# Substitutions in a minibinder against a putative pre-16S rRNA nuclease

The starting design was a 64-residue, three-helix minibinder, modelled with its second and third helices against a putative pre-16S rRNA nuclease from Bacteroidota. All structures and effects on binding described here were computed, and none was measured in a laboratory.

Target sequence: MGRIIAIDYGRKRTGIAATDILQMIANGVATVPSGEVVKYLSDYISREPVDLFVVGLRKQMNNEPSENMKYVEAFVTHLKRTIPSIPVTYYDERFTSVLAHKAMLEGGLKKKKRQDKGLVDEISAVIILQAYLESKKYQL

Starting design: MTAEEHMRRVRRRYDEAVRRGELRFYKFATIAYIEFVRVVGFSREDFRRFQAFFSELGREAARQ

This is the structural model for those sequences.
């Protein structure tokens, strides 16, 4: 059994979270520049067994494509070409608690000393992964 | 709030939820992660400690 990887792909930065090999516990892994994410994942899978990539999908609530959606689709196309051995699925954030949780995360953010903004992106990927695991009824 | 204080609070809530048979771990986890950022902050060191702590809670939950 291998890990499930959640990806919160942004225009500049991408947050990454992963499960353990039993697919029960989600942890933040990294935030990387979005242009480097496929290379990062290629290296990651050379060292860790991975069963699935889960990519968060954010359409506007009116079902119109967002500007970010085309970058996500281009990323997924590249990922599938480069790592064809591992399936990729979208997770539609609009009809889940993910959007509300991300809003709670963002709503508390203020400029503090030396804040690591990459941590927010990493936790956003954790939120996606937690929601995915709950939807598949990996109950604890 | 310090990371240690937050983790102790999360531990108490976890224990109470387990005792009542009411633990919904993934919902519990999501809220605990959000609260960490809001009340503790953005330290990578503190966050890695929090993640290690929370991973152990998840292993405990799997044994319930």
């Amino acid at each position: 059994m291998g890990r499930i990887i959640a990806i919160d792909y942004g225009r500049k930065r991408t947050g990454i979270a992963a499960t353990d090999i039993l697919q029960m516990i989600a942890n933040g892994v990294a935030t990387v520049p979005s242009g480097e994410v496929v290379k990062y994942l290629s290296d990651y899978i050379s060292r860790e067994p991975v069963d699935l990539f889960v990519v968060g999908l954010r359409k506007q609530m009116n079902n119109e494509p967002s500007e970010n959606m085309k970058y996500v689709e281009a990323f997924v196309t590249h990922l599938k070409r480069t790592i064809p051995s591992i399936p990729v699925t979208y997770y539609d954030e609009r009809f889940t608690s993910v959007l509300a949780h991300k809003a709670m995360l963002e709503g508390g953010l203020k400029k503090k000393k030396r804040q690591d903004k990459g941590l927010v992106d990493e936790i956003s990927a954790v939120i996606i992964l937690q929601a995915y695991l709950e939807s598949k009824k990996y109950q604890l | 709030m310090t990371a240690e204080e937050h983790m102790r609070r999360v531990r108490r809530r976890y224990d109470e939820a387990v005792r009542r048979g009411e633990l919904r771990f993934y919902k519990f986890a999501t809220i605990a992660y959000i609260e960490f950022v809001r009340v503790v902050g953005f330290s990578r060191e503190d966050f890695r400690r929090f993640q290690a702590f929370f991973s152990e809670l998840g292993r405990e939950a799997a044994r319930q």

On binder helix 2, Tyr26 lay against target residues including Met24, Leu133 and Glu134, while Thr30, Tyr33 and Ile34 covered the area around target Ile123 and Ile127. Phe42, in the following loop, met target Leu109 and Leu119. From helix 3, Arg44 formed salt bridges with target Asp116 and Glu122, Phe47 rested on target Leu119 and Ile123, and Gln51 hydrogen-bonded to the backbone of target Gly28.

Each design was compared with the parent sequence, meaning the best one up to that point.

## p.Gly41Ser, p.Phe42Tyr and p.Gln51Thr

Predicted binding was much weaker with p.Gly41Ser, p.Phe42Tyr and p.Gln51Thr. The binder shifted, and Tyr42 kept only target Leu119 from the phenylalanine's partners, while Ser41 made no consistent contact. The shorter Thr51 lost the hydrogen bond to target Gly28. Either the loop or helix 3 could have been responsible.

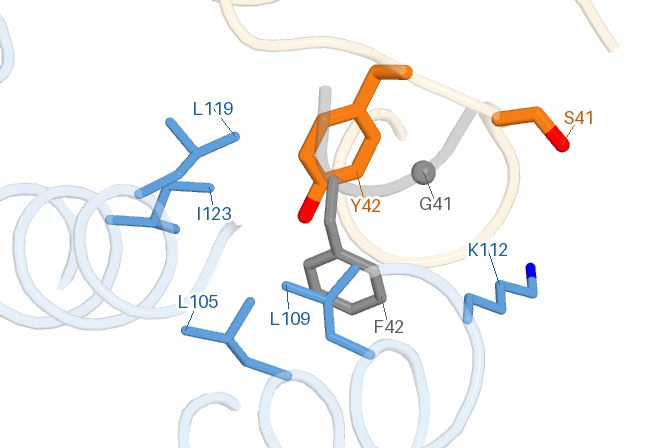
p.Phe42Tyr and p.Gly41Ser near target Leu109 and Leu119, with the old binder overlaid on the new pose, old side chains gray, new ones orange and target residues blue. Throughout, dashed lines are the polar contacts of just the one model drawn; the description keeps to bonds found in a majority of the models.

## p.Thr30Leu

The substitution p.Thr30Leu was predicted to be beneficial. Threonine had touched target His101 and Ile127, whereas leucine lay against target Gln130 and Ala131. The binder moved, bringing Phe25 onto target Met24 and Ile25 and giving Tyr26 a hydrogen bond to the backbone of target Gln23 in place of Met24. Leucine's larger nonpolar surface and greater helix preference probably suited this helix-to-helix contact. This design became the parent sequence.

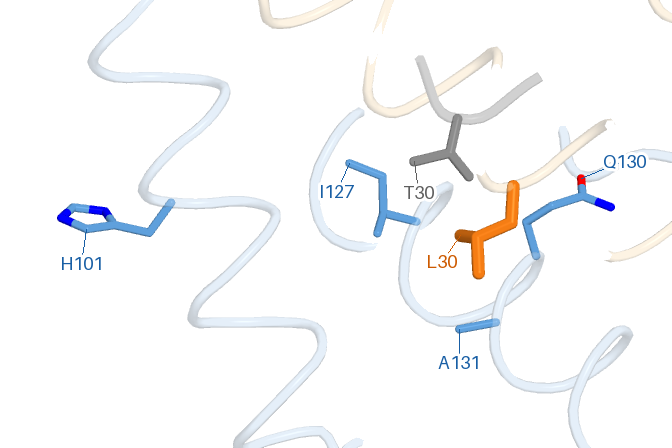
p.Thr30Leu among target His101, Ile127, Gln130 and Ala131.

## p.Tyr26Ser, p.Lys27Tyr and p.Phe47Glu

Combining p.Tyr26Ser, p.Lys27Tyr and p.Phe47Glu made the modelled interaction far weaker, and the binder could not be placed reliably. Lys27 had only grazed target Glu134, but Tyr26 and Phe47 had both been well packed. A charged glutamate would probably be a poor partner for target Leu119, Ile123 and Val126, the nonpolar patch beneath Phe47.

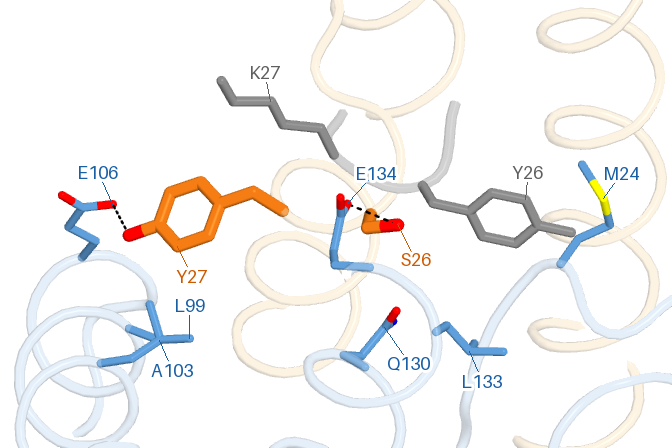
p.Tyr26Ser and p.Lys27Tyr with target Met24, Leu133 and Glu134.

## p.Tyr26Gly

With p.Tyr26Gly alone, the design was predicted to bind more weakly. Glycine gave up the hydrogen bond to target Gln23 and the ring's packing against target Met24 and Leu133. The binder's Lys27 gained contact with target Glu134, which apparently did not compensate. Glycine may also have loosened the helix.

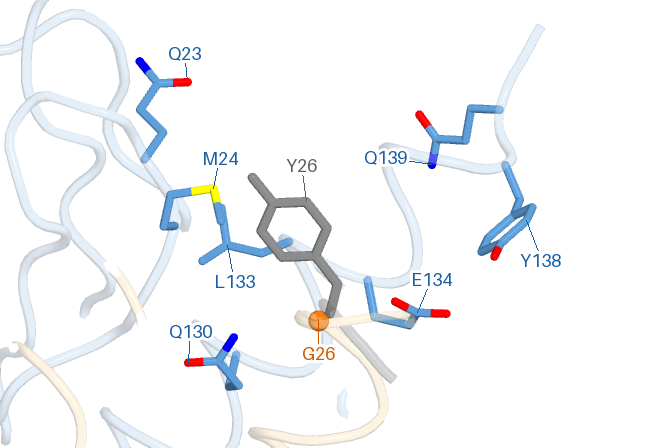
p.Tyr26Gly beside target Gln23, Met24, Leu133 and Glu134.

## p.Ala29Ile, p.Gln51Asn and p.Ala61Val

Together, p.Ala29Ile, p.Gln51Asn and p.Ala61Val were predicted to be deleterious. Ile29 reached target Ile25 and Val61 settled on target Met24, adding nonpolar contact. Asn51 still touched target Asn27 but no longer bonded to target Gly28, a loss that may have outweighed the added packing.

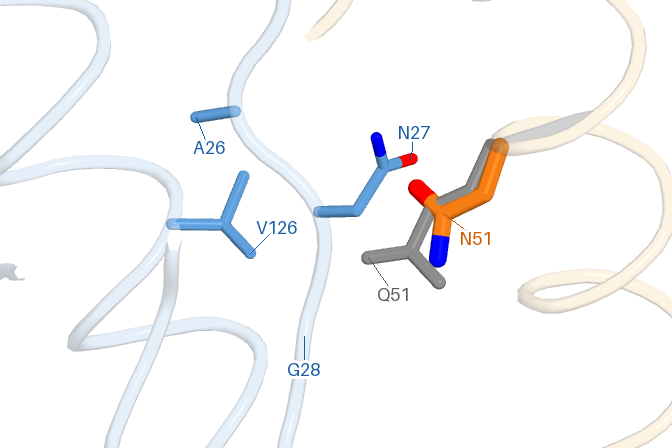
p.Gln51Asn near target Ala26, Asn27, Gly28 and Val126.

## p.Gln51Asn

On its own, p.Gln51Asn made predicted binding much weaker. Asparagine carries the same amide as glutamine on a chain one carbon shorter, and it only brushed the target strand from Ala26 to Gly28. This suggested that reaching the backbone mattered, and that the other substitutions in the previous design had softened the loss.

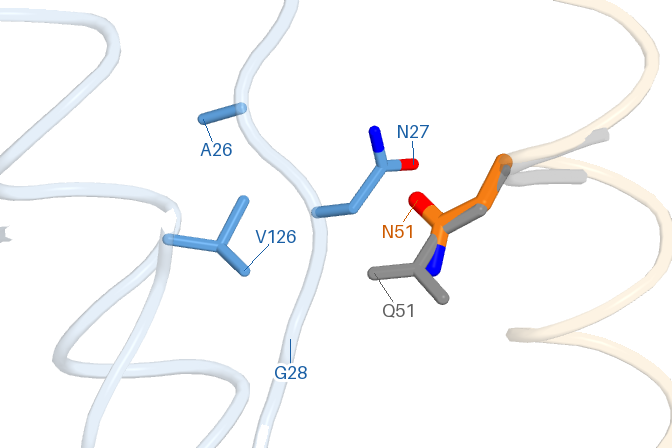
p.Gln51Asn facing target Ala26, Asn27 and Gly28.

## p.Lys27Arg, p.Tyr33Val and p.Val37Met

The design carrying p.Lys27Arg, p.Tyr33Val and p.Val37Met was predicted to bind more tightly. Arg27 formed a salt bridge with target Glu134, which lysine had scarcely reached. Val33 gave up tyrosine's hydrogen bond to target Ala26 and most of its packing. Met37 lay on target Ile123 and Ile127, leaving valine's contacts with target Ala103 and Met104. The salt bridge was a plausible source of the gain, though it was not isolated. All three entered the parent sequence.

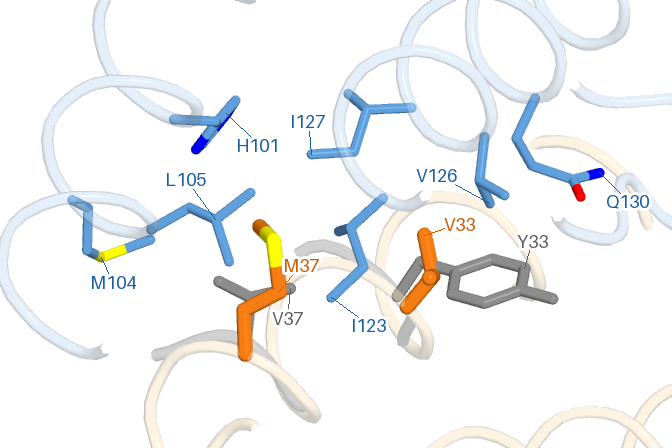
p.Val37Met and p.Tyr33Val with target Met104, Ile123, Val126 and Ile127.

## p.Ser55Asn

The substitution p.Ser55Asn was predicted to be neutral. Serine had made only glancing contact with the target strand, whereas asparagine hydrogen-bonded to target Asn27. Such a bond may do little more than replace bonds to water. The parent sequence kept serine.

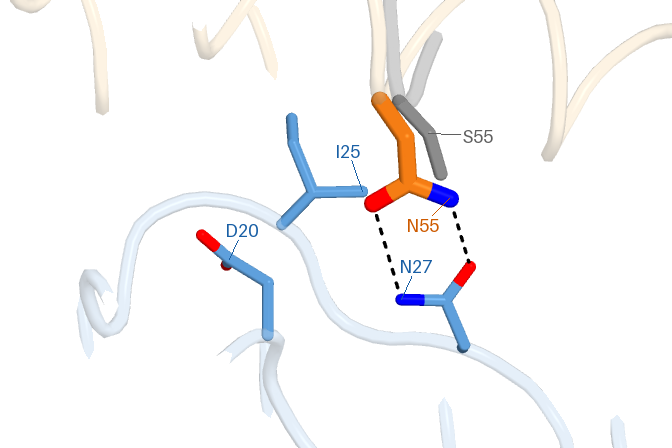
p.Ser55Asn near target Asp20, Ile25 and Asn27.

## p.Leu23Met, p.Tyr26Gln and p.Phe42Tyr

After p.Leu23Met, p.Tyr26Gln and p.Phe42Tyr, the modelled interaction got much weaker. Gln26 stayed against target Leu133 and Glu134 but lost target Gln23, Met24 and Lys137, probably because it lacked tyrosine's reach and flat surface. Tyr42 added contacts with target Met104 and Ile123, while binder position 23 hardly engaged the target in either form.

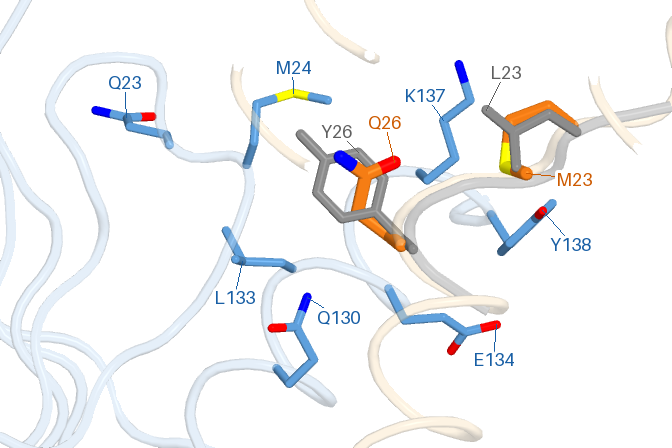
p.Tyr26Gln and p.Leu23Met with target Gln23, Met24, Leu133 and Lys137.

## p.His6Leu, p.Tyr26Gly and p.Arg38Ile

The combination of p.His6Leu, p.Tyr26Gly and p.Arg38Ile was predicted to be strongly deleterious. Binder position 6 stayed out of contact, and Ile38 picked up target Ala103. Glycine again removed the tyrosine's interactions, and the binder shifted, with Phe25 leaving target Met24 and Phe42 leaving target Leu109. The earlier single substitution made Gly26 a likely contributor.

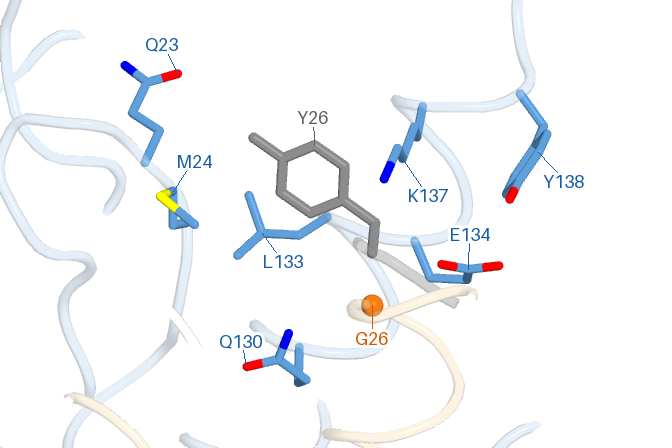
p.Tyr26Gly among target Gln23, Met24, Glu134 and Lys137.

## p.Met37Val, p.Phe54Met and p.Ser55Asn

With p.Met37Val, p.Phe54Met and p.Ser55Asn, predicted binding was stronger. Binder position 37 moved from target Ile123 and Ile127 back to target Ala103 and Met104, and the binder's Ile34 took up contact with target Ile127. Met54 rested on target Ile25, as phenylalanine had, while Asn55 touched that residue and bonded to target Asn27. Since Asn55 alone had been neutral, the gain probably required at least one of the other changes. All three were carried forward.

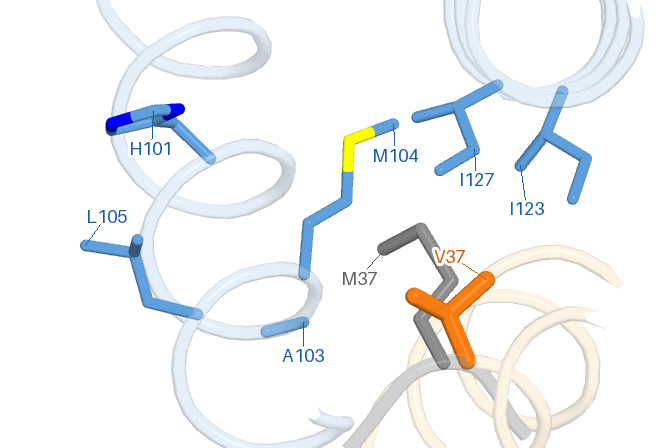
p.Met37Val with target Ala103, Met104, Ile123 and Ile127.

## p.Ala29Gln, p.Val33Tyr and p.Asn55Gln

A design with p.Ala29Gln, p.Val33Tyr and p.Asn55Gln was predicted to bind far more weakly. Gln29 added hydrogen bonds to target Met24, Ala26 and Gln130, Tyr33 exchanged target Ile127 for Val126 and Gln130, and Gln55 kept the bond to target Asn27. However, binder Phe25, Leu30 and Ile34 lost target Ile25, Ala131 and Ile127, respectively. The bulkier side chains may have propped these nonpolar surfaces apart.

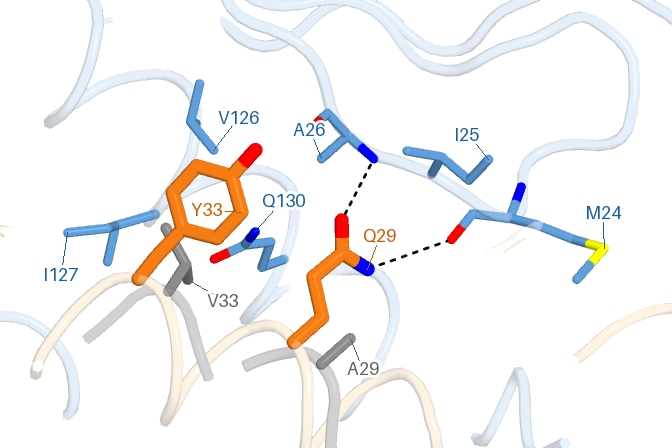
p.Ala29Gln and p.Val33Tyr near target Met24, Ala26, Val126 and Gln130.

## p.Arg24Val, p.Arg44Asn and p.Met54Phe

Introducing p.Arg24Val, p.Arg44Asn and p.Met54Phe left predicted binding much weaker, with no dependable placement of the binder. Arg24 had made no lasting contact, and Phe54 had been compatible with earlier complexes. The likeliest cause was therefore the short, uncharged Asn44, which could not replace arginine's salt bridges to target Asp116 and Glu122.

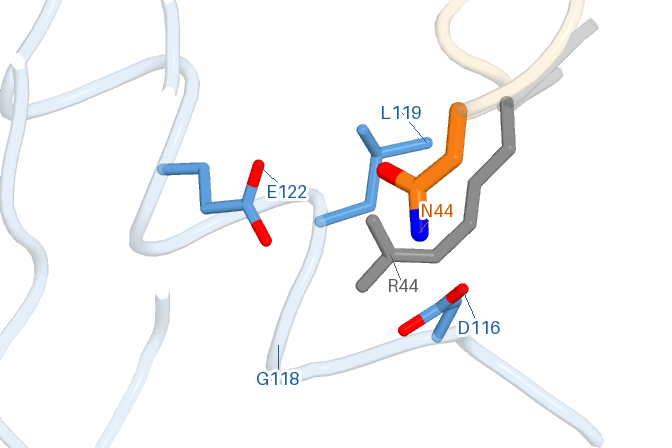
p.Arg44Asn near target Asp116, Leu119 and Glu122, with the variant overlaid on the parent's pose.

## p.Ala29Gly, p.Phe47Tyr and p.Ala62Gly

The substitutions p.Ala29Gly, p.Phe47Tyr and p.Ala62Gly were predicted to be highly deleterious, and the binding geometry became uncertain. Ala29 had rested on target Gln130, while Ala62 had been marginal. Tyr47 would bring a hydroxyl to the nonpolar patch around target Ile123, and the glycines could destabilize their helices, but these explanations could not be separated.

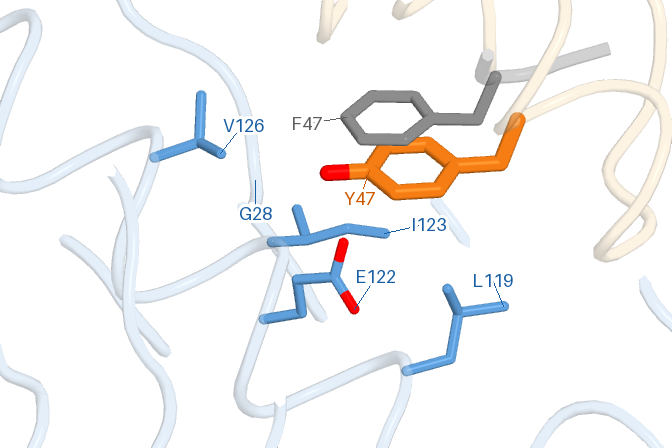
p.Phe47Tyr among target Leu119, Glu122, Ile123 and Val126.

## p.Ala62Leu

With p.Ala62Leu, predicted binding was essentially unchanged. Leucine made fuller contact with target Leu22 and Met24, but elsewhere Val33 left target Ile127, Phe42 left target Leu109, and Arg38 lost a salt bridge to target Glu106. Gains and losses may have cancelled, and alanine was retained.

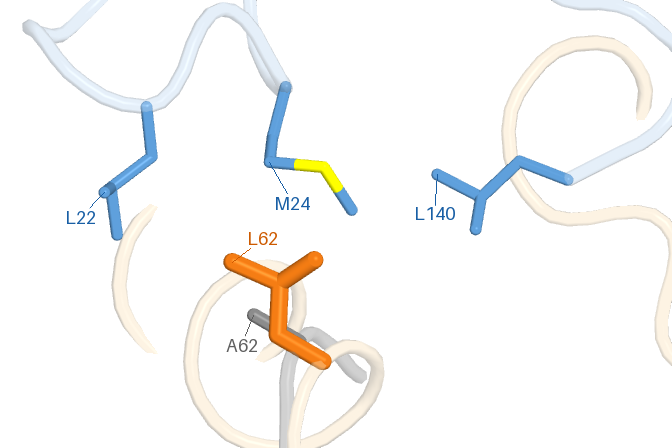
p.Ala62Leu beside target Leu22, Met24 and Leu140.

## p.Val37Ile

The substitution p.Val37Ile was predicted to be neutral. Isoleucine kept target Ala103 and Met104 and also reached target Ile123, while binder Val33 and Ile34 lost target Ile127. The extra carbon seemed only to redistribute packing, and the parent sequence stayed as it was.

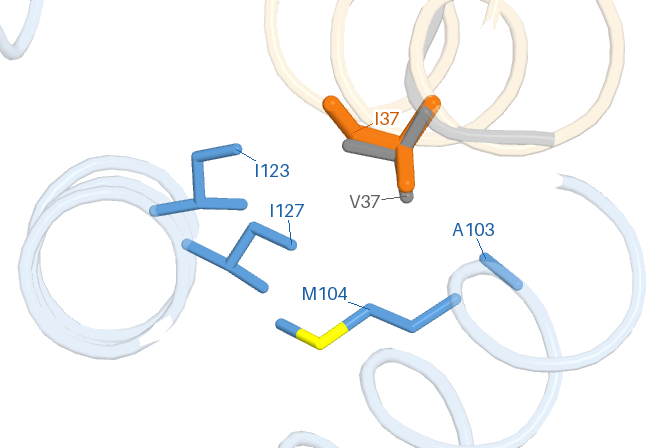
p.Val37Ile with target Ala103, Met104, Ile123 and Ile127.

## p.Met54Leu

After p.Met54Leu, the modelled interaction was about as strong as before. Leucine covered target Ile25 as methionine had, although binder Ile34 lost target Ile127. Either aliphatic side chain appeared adequate here, and methionine was kept.

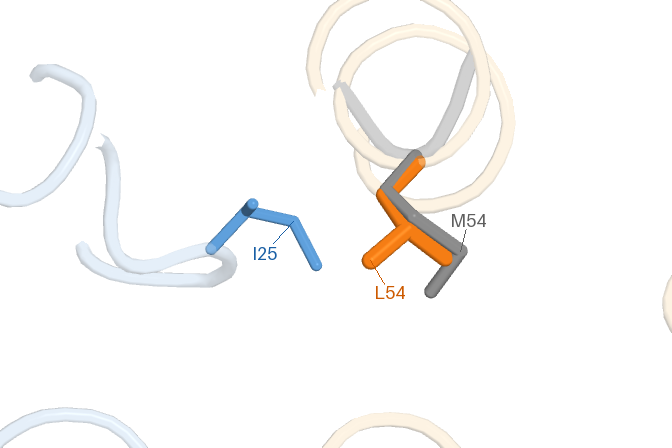
p.Met54Leu against target Ile25.

## p.Arg27Asp, p.Phe47Ser and p.Gln51Met

The design combining p.Arg27Asp, p.Phe47Ser and p.Gln51Met was predicted to bind much more weakly and gave no reliable complex. Each change could have contributed: aspartate would face the like charge of target Glu134, serine could not cover the patch around target Ile123, and methionine lacked an amide for target Gly28.

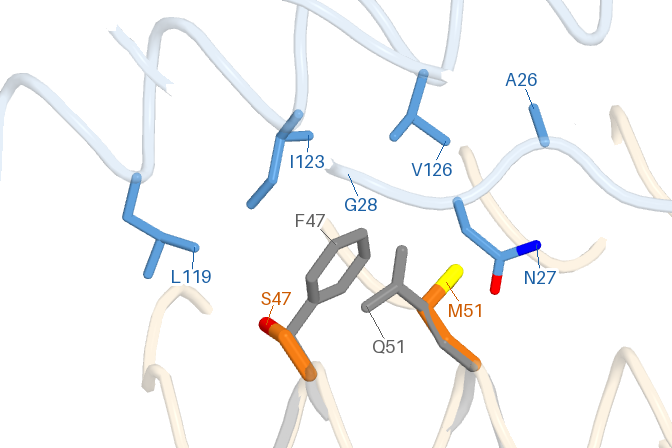
p.Gln51Met and p.Phe47Ser near target Gly28, Leu119 and Ile123, with the variant overlaid on the parent's pose.

## p.Leu30Thr, p.Val37Phe and p.Arg38Glu

With p.Leu30Thr, p.Val37Phe and p.Arg38Glu, the modelled interaction got weaker. Thr30 hydrogen-bonded to target Glu134 but lost target Gln130 and Ala131. Phe37 traded target Ala103 and Met104 for Ile123 and Ile127, and Glu38 replaced the salt bridge to target Glu106 with a hydrogen bond to target His101. Reversing the earlier gain at binder position 30 probably explained part of the decline.

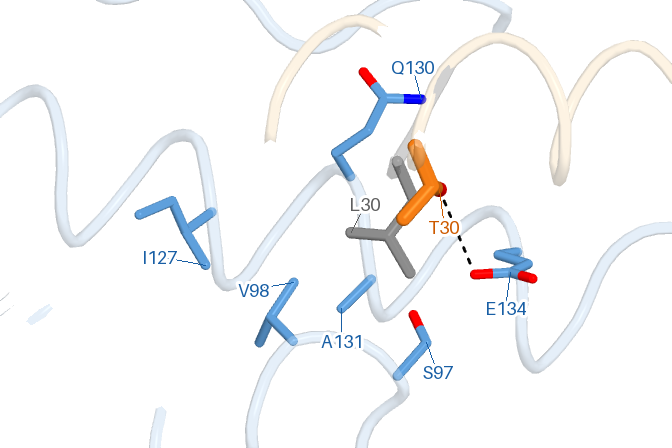
p.Leu30Thr near target Gln130, Ala131 and Glu134.

## The final design

The best design carried p.Lys27Arg, p.Thr30Leu, p.Tyr33Val, p.Phe54Met and p.Ser55Asn, with position 37 back at valine. Its interface was modelled with confidence, and it was predicted to bind far more tightly than the starting design.

Final sequence: MTAEEHMRRVRRRYDEAVRRGELRFYRFALIAVIEFVRVVGFSREDFRRFQAFMNELGREAARQ

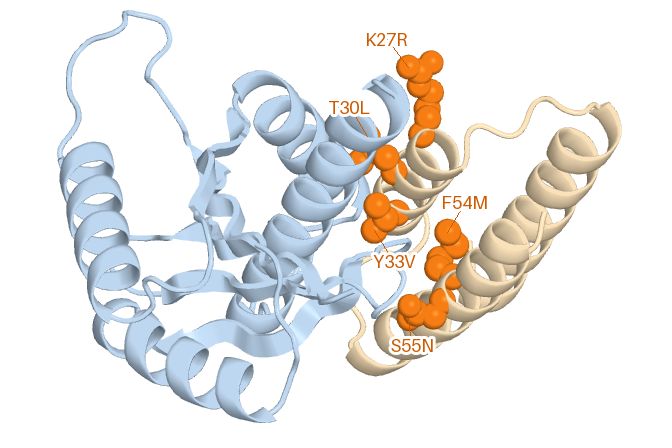
The final complex, with the target pale blue, the binder pale orange and side chains that differ from the start as orange spheres.

## What this target wants from a binder

On binder helix 2, the predictions favored tyrosine at 26, spanning target Gln23, Met24 and Leu133, and leucine at 30 against target Gln130 and Ala131. Single substitutions supported both. Combined changes pointed to arginine at 27 for target Glu134 and compact nonpolar residues at 29 and 33, while valine and isoleucine served about equally at 37.

On helix 3, the clearest preference was glutamine at 51, long enough to reach the backbone of target Gly28. Less directly, the predictions favored arginine at 44 for target Asp116 and Glu122, and phenylalanine at 47 and loop position 42 for the nonpolar surface around target Ile123. Binder position 54 accepted methionine or leucine, 55 serine or asparagine, and 62 alanine or leucine.

The predictions disfavored removing the ring at 26 or shortening the side chain at 51, along with combinations that put polar groups at 42 or 47, removed the charge at 44 or introduced glycine into the helices. Extra hydrogen bonds brought no predicted benefit in designs that gave up Leu30's packing against target Ala131.